The target was a bacterial ribonuclease H: MSHVIIHTDGACKGNPGPGGWGAILQTGGGHEKELWGGEPLTTNNRMELMGAIMALEALTRPCRVDLHTDSKYVMQGITEWIRGWKARGWKTADKKPVKNDDLWRRLDEARARHDVKWHWVKGHAGHALNERADQLANRGVEEMRAAR

The starting design was a 76-residue minibinder: LIPGLTREEIDAIAQDLLPLLVEISDNGERDFDSTRGRLRRAGASPGLIASLNAAQAEFRATLARAKRIVEELRQQ

Here is the predicted structure of the unmutated complex.
């Protein structure tokens, strides 16, 4: 099983507002892949989720993945809350859809294709790859603002 | 224990609240950080910056207390 190191980030101007996500995928032999994208009206948490989703979906076969995020929302969701969401059919106590359930379901499906280890990193702590992923997310934001 | 609620209902309430509290906490930290940057670029006094920092610390402490209360609810 191939080993991939992933760093993701999300950004949004306003909340809601134009947003972007970024990801860096590193494999053996020094190969890197940069991914980014944007949405014209979204939230920070949706873009944080999108970064992880798009990175994992870019993998064409089962991999051993070390995925890094600075999002406590993503980290706690995938490690703590997702079991309860699945057990309750992705509904809140009031029988409304769990917030961002569309992306949480997508993330759950994407991570299930791989052996994923999740790592939280503190933002602004000088992590070079986290900073590069942040730059890619901001590129996505700027593309959405430029598109009018 | 809350009268009239089952353990399952209490767990569901906590499950709903924790992600919202995390989101509110994260959004608030971003907003304070953004506001501080804007104030510094505008030449705000060190005293005004210190007041904003104190408000952010109070916000952080309040959210931490709210999260602890919800976690406590789950454990009963």
């Amino acid at each position: 099983m191939s080993h991939v190191i992933i760093h993701t980030d999300g950004a949004c101007k306003g909340n809601p507002g134009p947003g972007g996500w970024g990801a860096i995928l590193q494999t053996g032999g020094g190969h890197e892949k940069e991914l980014w994208g944007g949405e014209p009206l979204t939230t920070n948490n949706r873009m944080e989720l999108m970064g992880a989703i798009m990175a994992l979906e870019a993998l064409t076969r089962p991999c051993r993945v070390d995925l890094h995020t600075d999002s406590k929302y993503v980290m706690q969701g995938i490690t703590e809350w997702i079991r309860g969401w699945k057990a309750r059919g992705w509904k809140t106590a009031d029988k409304k859809p769990v917030k961002n359930d569309d992306l949480w379901r997508r993330l759950d499906e994407a991570r299930a294709r791989h052996d994923v280890k999740w790592h939280w990193v503190k933002g602004h702590a000088g992590h070079a790859l986290n900073e590069r992923a942040d730059q890619l997310a901001n590129r996505g934001v700027e593309e959405m603002r430029a598109a009018r | 224990l809350i009268p009239g609620l089952t353990r399952e209902e209490i767990d569901a309430i906590a499950q709903d609240l924790l992600p919202l509290l995390v989101e509110i906490s994260d959004n608030g930290e971003r907003d304070f950080d953004s506001t501080r940057g804007r104030l510094r670029r505008a030449g705000a006094s060190p005293g005004l910056i210190a007041s904003l920092n104190a408000a952010q610390a109070e916000f952080r402490a309040t959210l931490a207390r709210a999260k602890r209360i919800v976690e406590e609810l789950r454990q009963q």

The binder's first helix lay across the target's Y73, W81 and W85, reaching T92 and A93 at one end and N15 and N44 at the other, with K72 and K99 alongside. All structures and binding changes described here came from computation, not from measurements at the bench.

## Mutant 1

Three binder residues changed: R to E at position 7, R to Y at position 30 and R to Q at position 38. Only R30 had held a steady contact, against the target's N44. The modelled interaction became much weaker, with no reliable placement of the binder. Losing that contact or the arginines' positive charge may have mattered, but the mutations could not be separated.

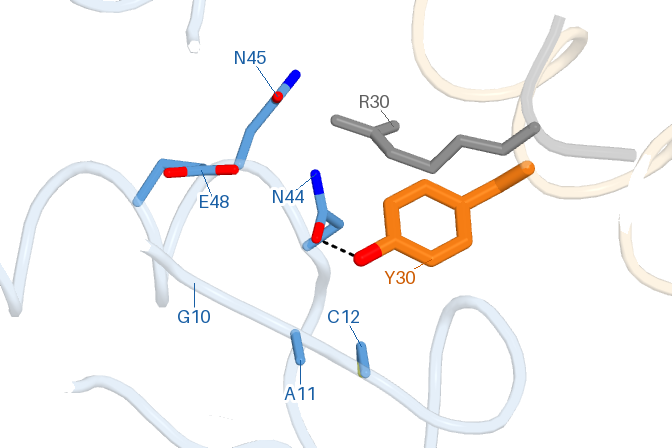
R to Y at position 30 near target N44 and N45, with the old side chain gray, the new one orange and target residues blue. These views use one predicted model apiece and draw its polar contacts as dashes; the description keeps to bonds found in a majority of the models.

## Mutant 2

E to I at position 23 replaced the binder's salt-bridge partner for target K99. By the model, this mutant was far less likely to bind, and it found no convincing pose. Isoleucine cannot pair with lysine, which probably explained the loss.

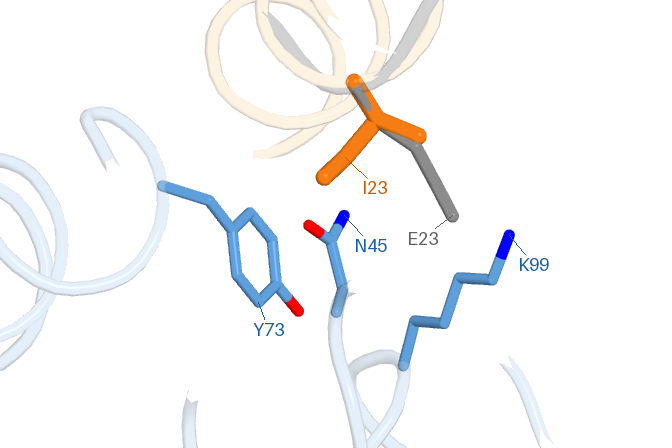
E to I at position 23, overlaid on the earlier pose, with target Y73 and K99.

## Mutant 3

E to H at position 23 put a polar, mostly neutral ring in place of the same K99 partner. It was expected to reduce affinity sharply, and the binder's position was uncertain. Polarity alone apparently could not stand in for the carboxylate.

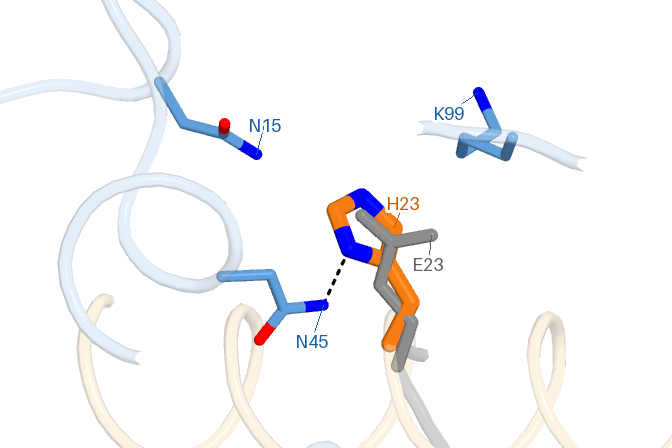
E to H at position 23, with target N15, N45 and K99.

## Mutant 4

This mutant combined D to M at position 11, L to I at position 18 and E to K at position 23. The old residues had respectively grazed target R88, packed against W81 and paired with K99. The predicted interaction weakened greatly, leaving no dependable pose. A lysine facing K99 was the natural suspect, although it was not tested alone.

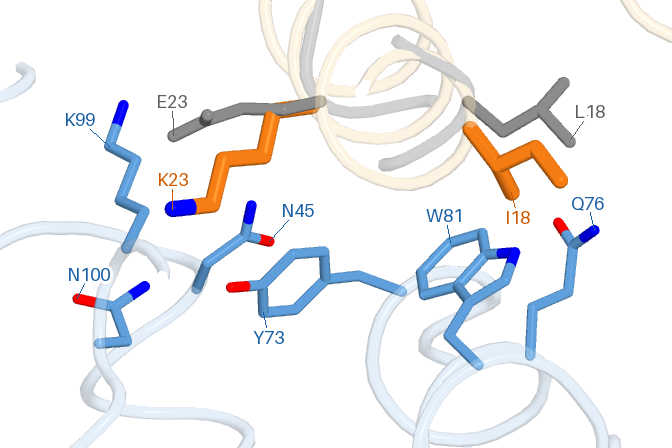
E to K at position 23 and L to I at position 18, overlaid on the earlier pose, with target W81 and K99.

## Mutant 5

Next came A to V at position 12, L to H at position 18 and P to L at position 19. A12 had rested on target A93, L18 on W81, and P19 on W81 and W85. Binding became less likely in the model, which could not place the binder with confidence. Larger side chains at 12 and 19 may have crowded the interface.

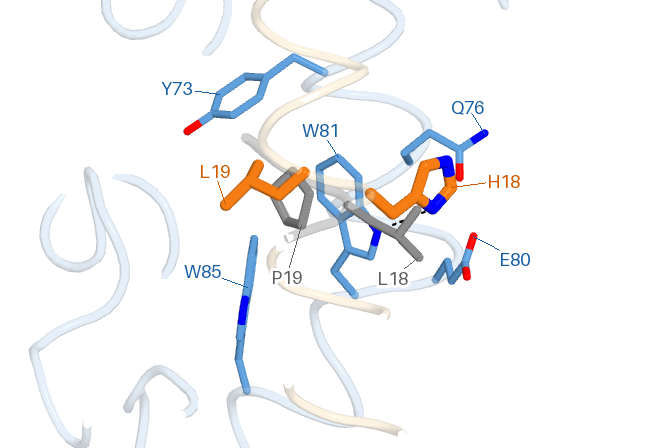
P to L at position 19 and L to H at position 18, with target W81 and W85.

## Mutant 6

The mutations were E to D at position 8, D to N at position 11 and D to E at position 16. E8 and D11 had brushed target R88, while D16 had packed against T92 and hydrogen-bonded to the A93 backbone. Together they were expected to reduce affinity, and no trustworthy pose emerged. The reach of residue 16 may have mattered, or the charge near R88.

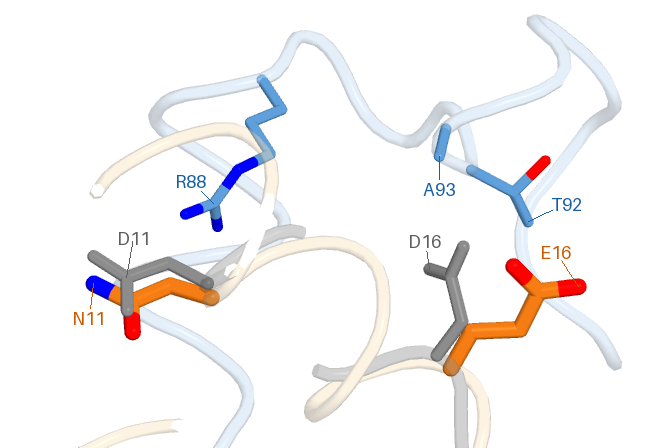
D to E at position 16 and D to N at position 11, with target R88, T92 and A93.

## Mutant 7

P to V at position 19 altered a first-helix residue lying against target W81 and W85. The modelled interaction grew stronger, and this became the working design.

Valine kept both tryptophan contacts. The binder's Q15 gained a hydrogen bond to R88 but left W85, E23 settled against Y73, L18 eased off W81, and E71 no longer sat near the like-charged target E80. Valine restores the backbone NH that proline lacks, so the helix plausibly reseated while keeping a compact hydrophobic group here.

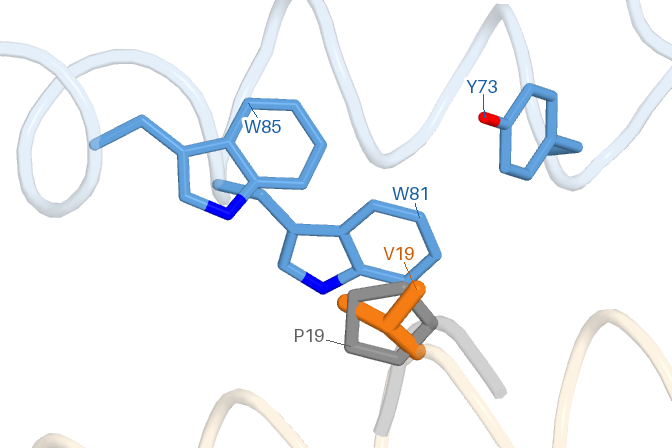
P to V at position 19, with target Y73, W81 and W85.

## Mutant 8

The working design received L to F at position 18, V to E at position 19 and N to R at position 27. L18 had only skimmed target W81, V19 had packed against both tryptophans, and N27 had hydrogen-bonded to N15. The model judged binding far less likely and gave no reliable pose. Pressing a carboxylate onto the tryptophan faces may have been costly, though any of the three could have contributed.

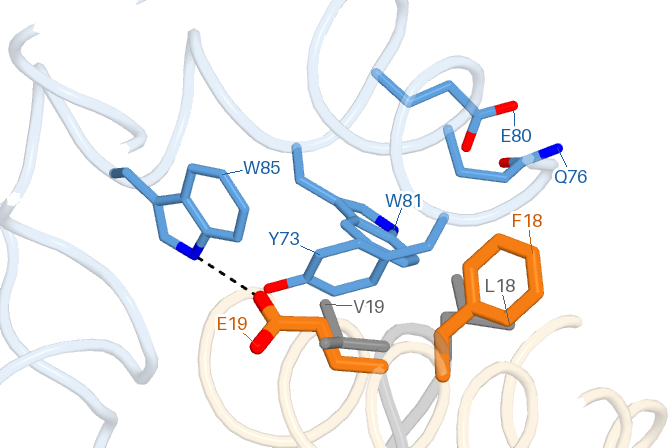
V to E at position 19 and L to F at position 18, with target W81 and W85.

## Mutant 9

L to I at position 18, now on its own, changed the residue skimming target W81. Predicted affinity was essentially unchanged, so L18 stayed. Isoleucine did pack against W81, but that extra hydrophobic contact seemed to count for little.

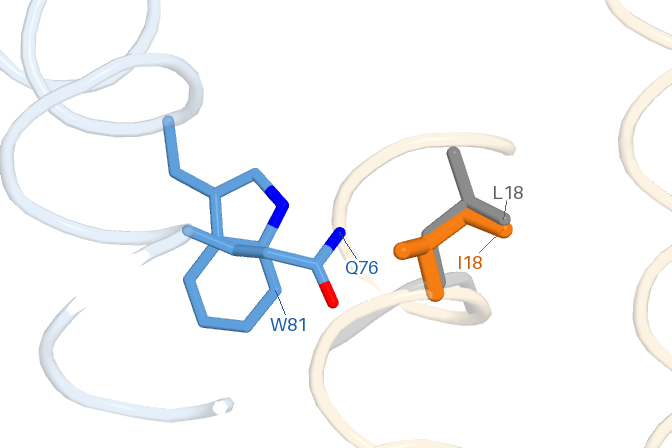
L to I at position 18, with target Q76 and W81.

## Mutant 10

E to R at position 23 reversed the charge of a residue touching target Y73 and paired with K99. A large drop in affinity was predicted. The binder adopted a different pose, with R23 salt-bridged to target D101 and D102. Repulsion from K99 probably disfavored the original arrangement, and the new pairings did not compensate.

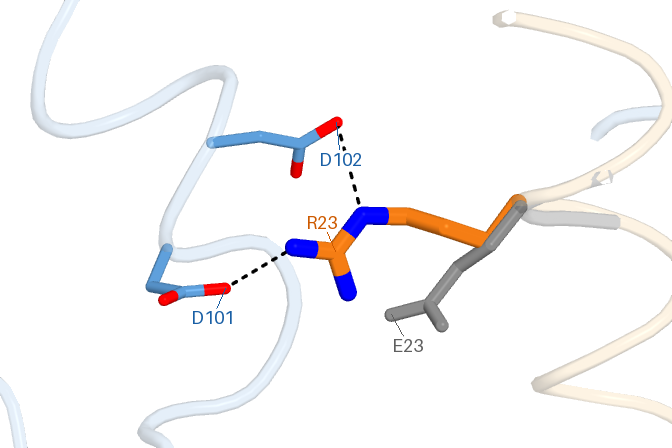
E to R at position 23, with the old binder overlaid on the new pose, beside target D101 and D102.

## Mutant 11

L to D at position 18 placed an acid where leucine had lightly touched target W81. This mutant was more likely to bind, by the model, and became the working design. D18 both packed against W81 and hydrogen-bonded to it. That bond, unavailable to leucine or isoleucine, presumably outweighed sitting near the negative charge of target E80.

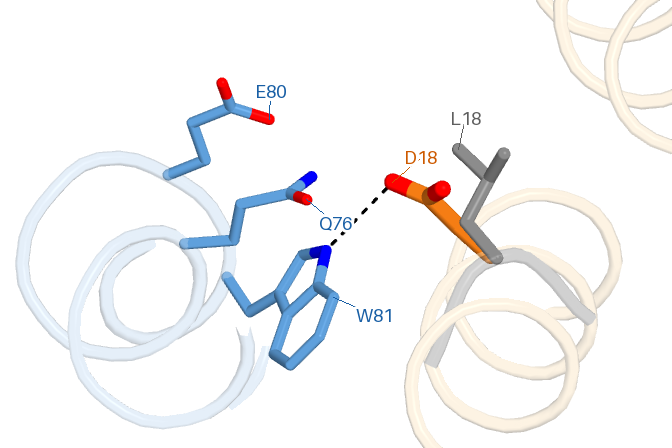
L to D at position 18, with target Q76, E80 and W81.

## Mutant 12

E to A at position 58 trimmed a second-helix residue with no lasting target contact. The modelled interaction held steady, and the mutation was not kept. Alanine made no steady contact either.

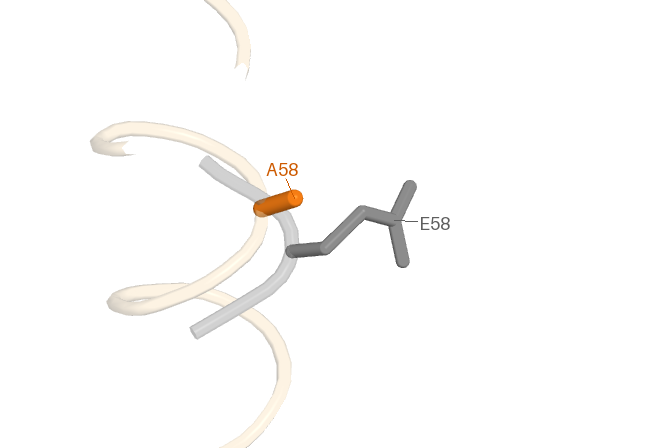
E to A at position 58, with no target residue close enough to draw.

## Mutant 13

E to P at position 71 changed another second-helix residue that stood clear of the target. Expected affinity hardly moved, and the working design stayed as it was. Proline also stood clear, and any disturbance this near the chain's end apparently spared the interface.

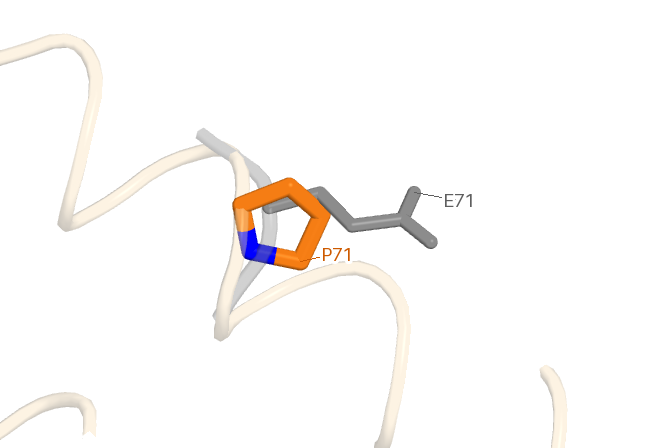
E to P at position 71, with no target residue close enough to draw.

## Mutant 14

D to E at position 26 came with E to P at position 71 and Q to R at position 75. D26 had just reached target K72 and Y73, and the other two had made no steady contact. The combination was expected to enhance affinity, and all three entered the working design.

E26 packed against S71 and K72 and hydrogen-bonded to the backbone of K72 and Y73, while the binder's P71 and R75 stayed clear. Glutamate's extra methylene plausibly brought the carboxylate within reach, but no mutant isolated that change.

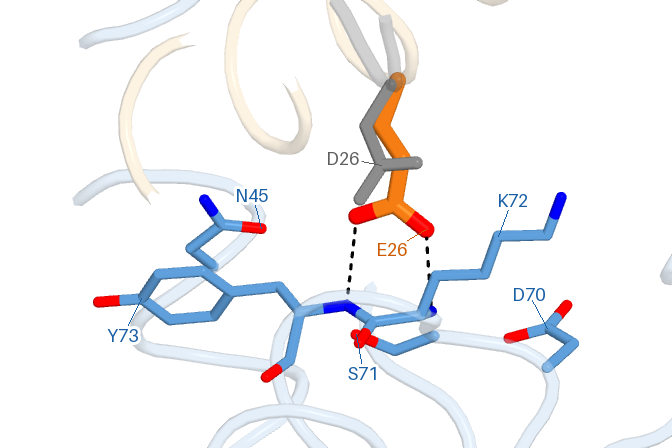
D to E at position 26, with target S71, K72 and Y73.

## Mutant 15

This mutant carried D to N at position 18, E to L at position 26 and R to H at position 30. The old residues had engaged target W81, the S71 to Y73 stretch and N44, respectively. The computed interaction was much weaker, with no settled pose. Leucine's side chain cannot make E26's hydrogen bonds, one possible cause among the three.

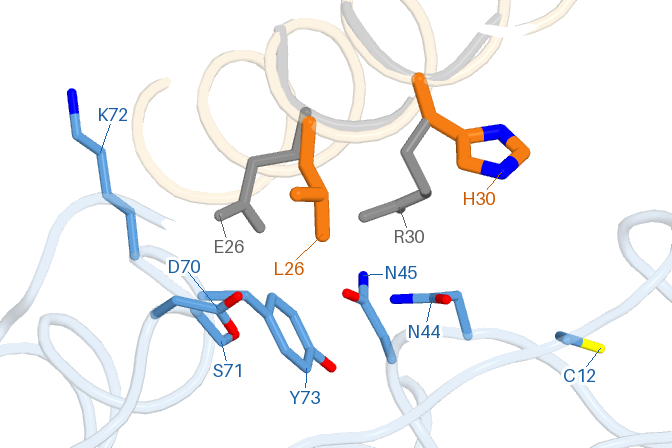
E to L at position 26 and R to H at position 30, overlaid on the earlier pose, with target N44, K72 and Y73.

## Mutant 16

I to K at position 13 joined D to F at position 18 and R to H at position 30. I13 had grazed target A93, D18 had hydrogen-bonded to W81, and R30 had leaned on N44. By the model, binding was far less likely.

New contacts nevertheless formed: K13 paired with D94, F18 packed against Q76 and W81, V19 against W85, and H30 against N44 and C12, hydrogen-bonding to the latter's backbone. However, D18's hydrogen bond was gone, and E26 lost its backbone bonds and its S71 contact. Those losses may have outweighed the gains.

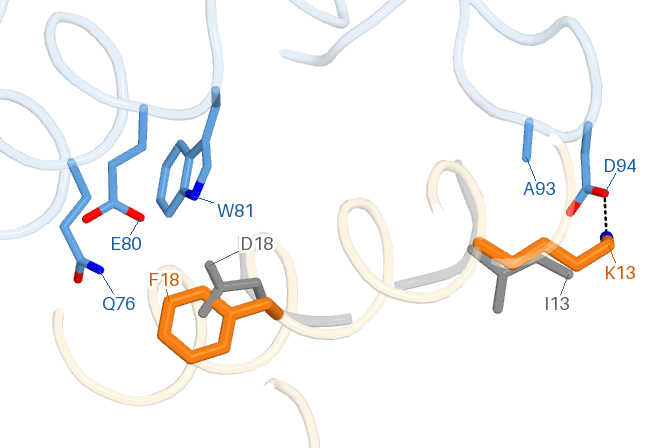
D to F at position 18 and I to K at position 13, with target W81 and D94.

## Mutant 17

N to D at position 27 added charge to a residue by then only brushing target N15. It made no appreciable difference to predicted affinity and was not adopted. D27's contact was just as marginal.

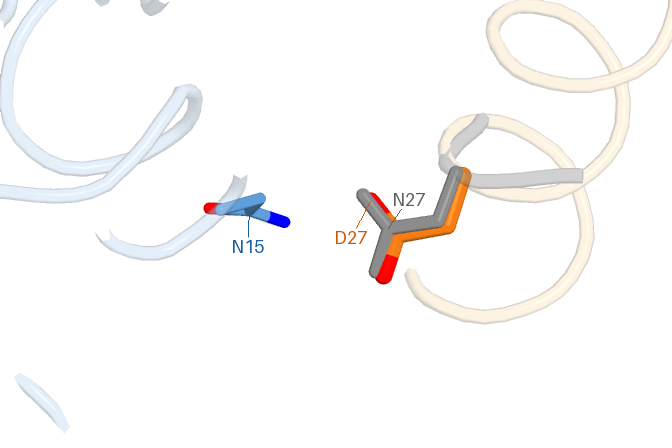
N to D at position 27, with target N15.

## What this target wants

The best design was mutant 14: LIPGLTREEIDAIAQDLDVLLVEISENGERDFDSTRGRLRRAGASPGLIASLNAAQAEFRATLARAKRIVPELRRQ

It carried D18, V19, E26, P71 and R75, and was far more likely to bind than the start, by the model. Its confidently predicted interface also included a salt bridge from the binder's R74 to target E80.

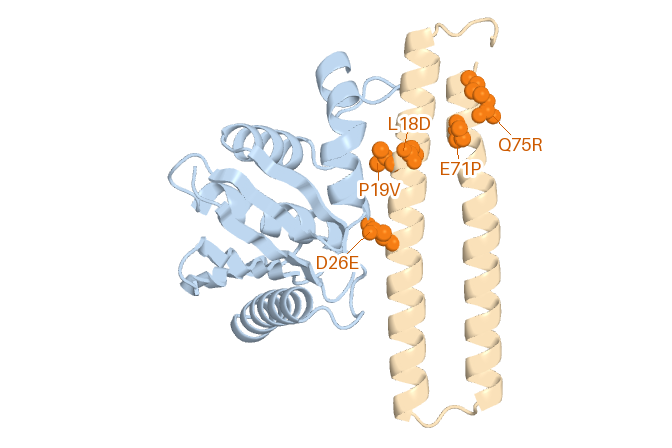
The final complex, with the target pale blue, the binder pale orange and side chains that differ from the start as orange spheres.

The predictions favored a helix with compact hydrophobic residues against the target's aromatics: V19 on W81, and V22 on K72, Y73 and W81. Around these they favored well-placed acids: D18 hydrogen-bonding to W81, E23 pairing with K99 and, less certainly, E26 reaching the backbone of K72 and Y73. The binder's A12, Q15, D16 and R30 also lined the interface, but neither they nor V22 were varied alone.

Above all, the predictions argued against losing the acid at position 23, where hydrophobic, neutral polar and positive replacements all fared much worse. Proline at 19 was less favorable than valine, and combinations that put leucine or glutamate there or replaced R30 did poorly. New contacts offered no predicted advantage when they came at the expense of established salt bridges or hydrogen bonds.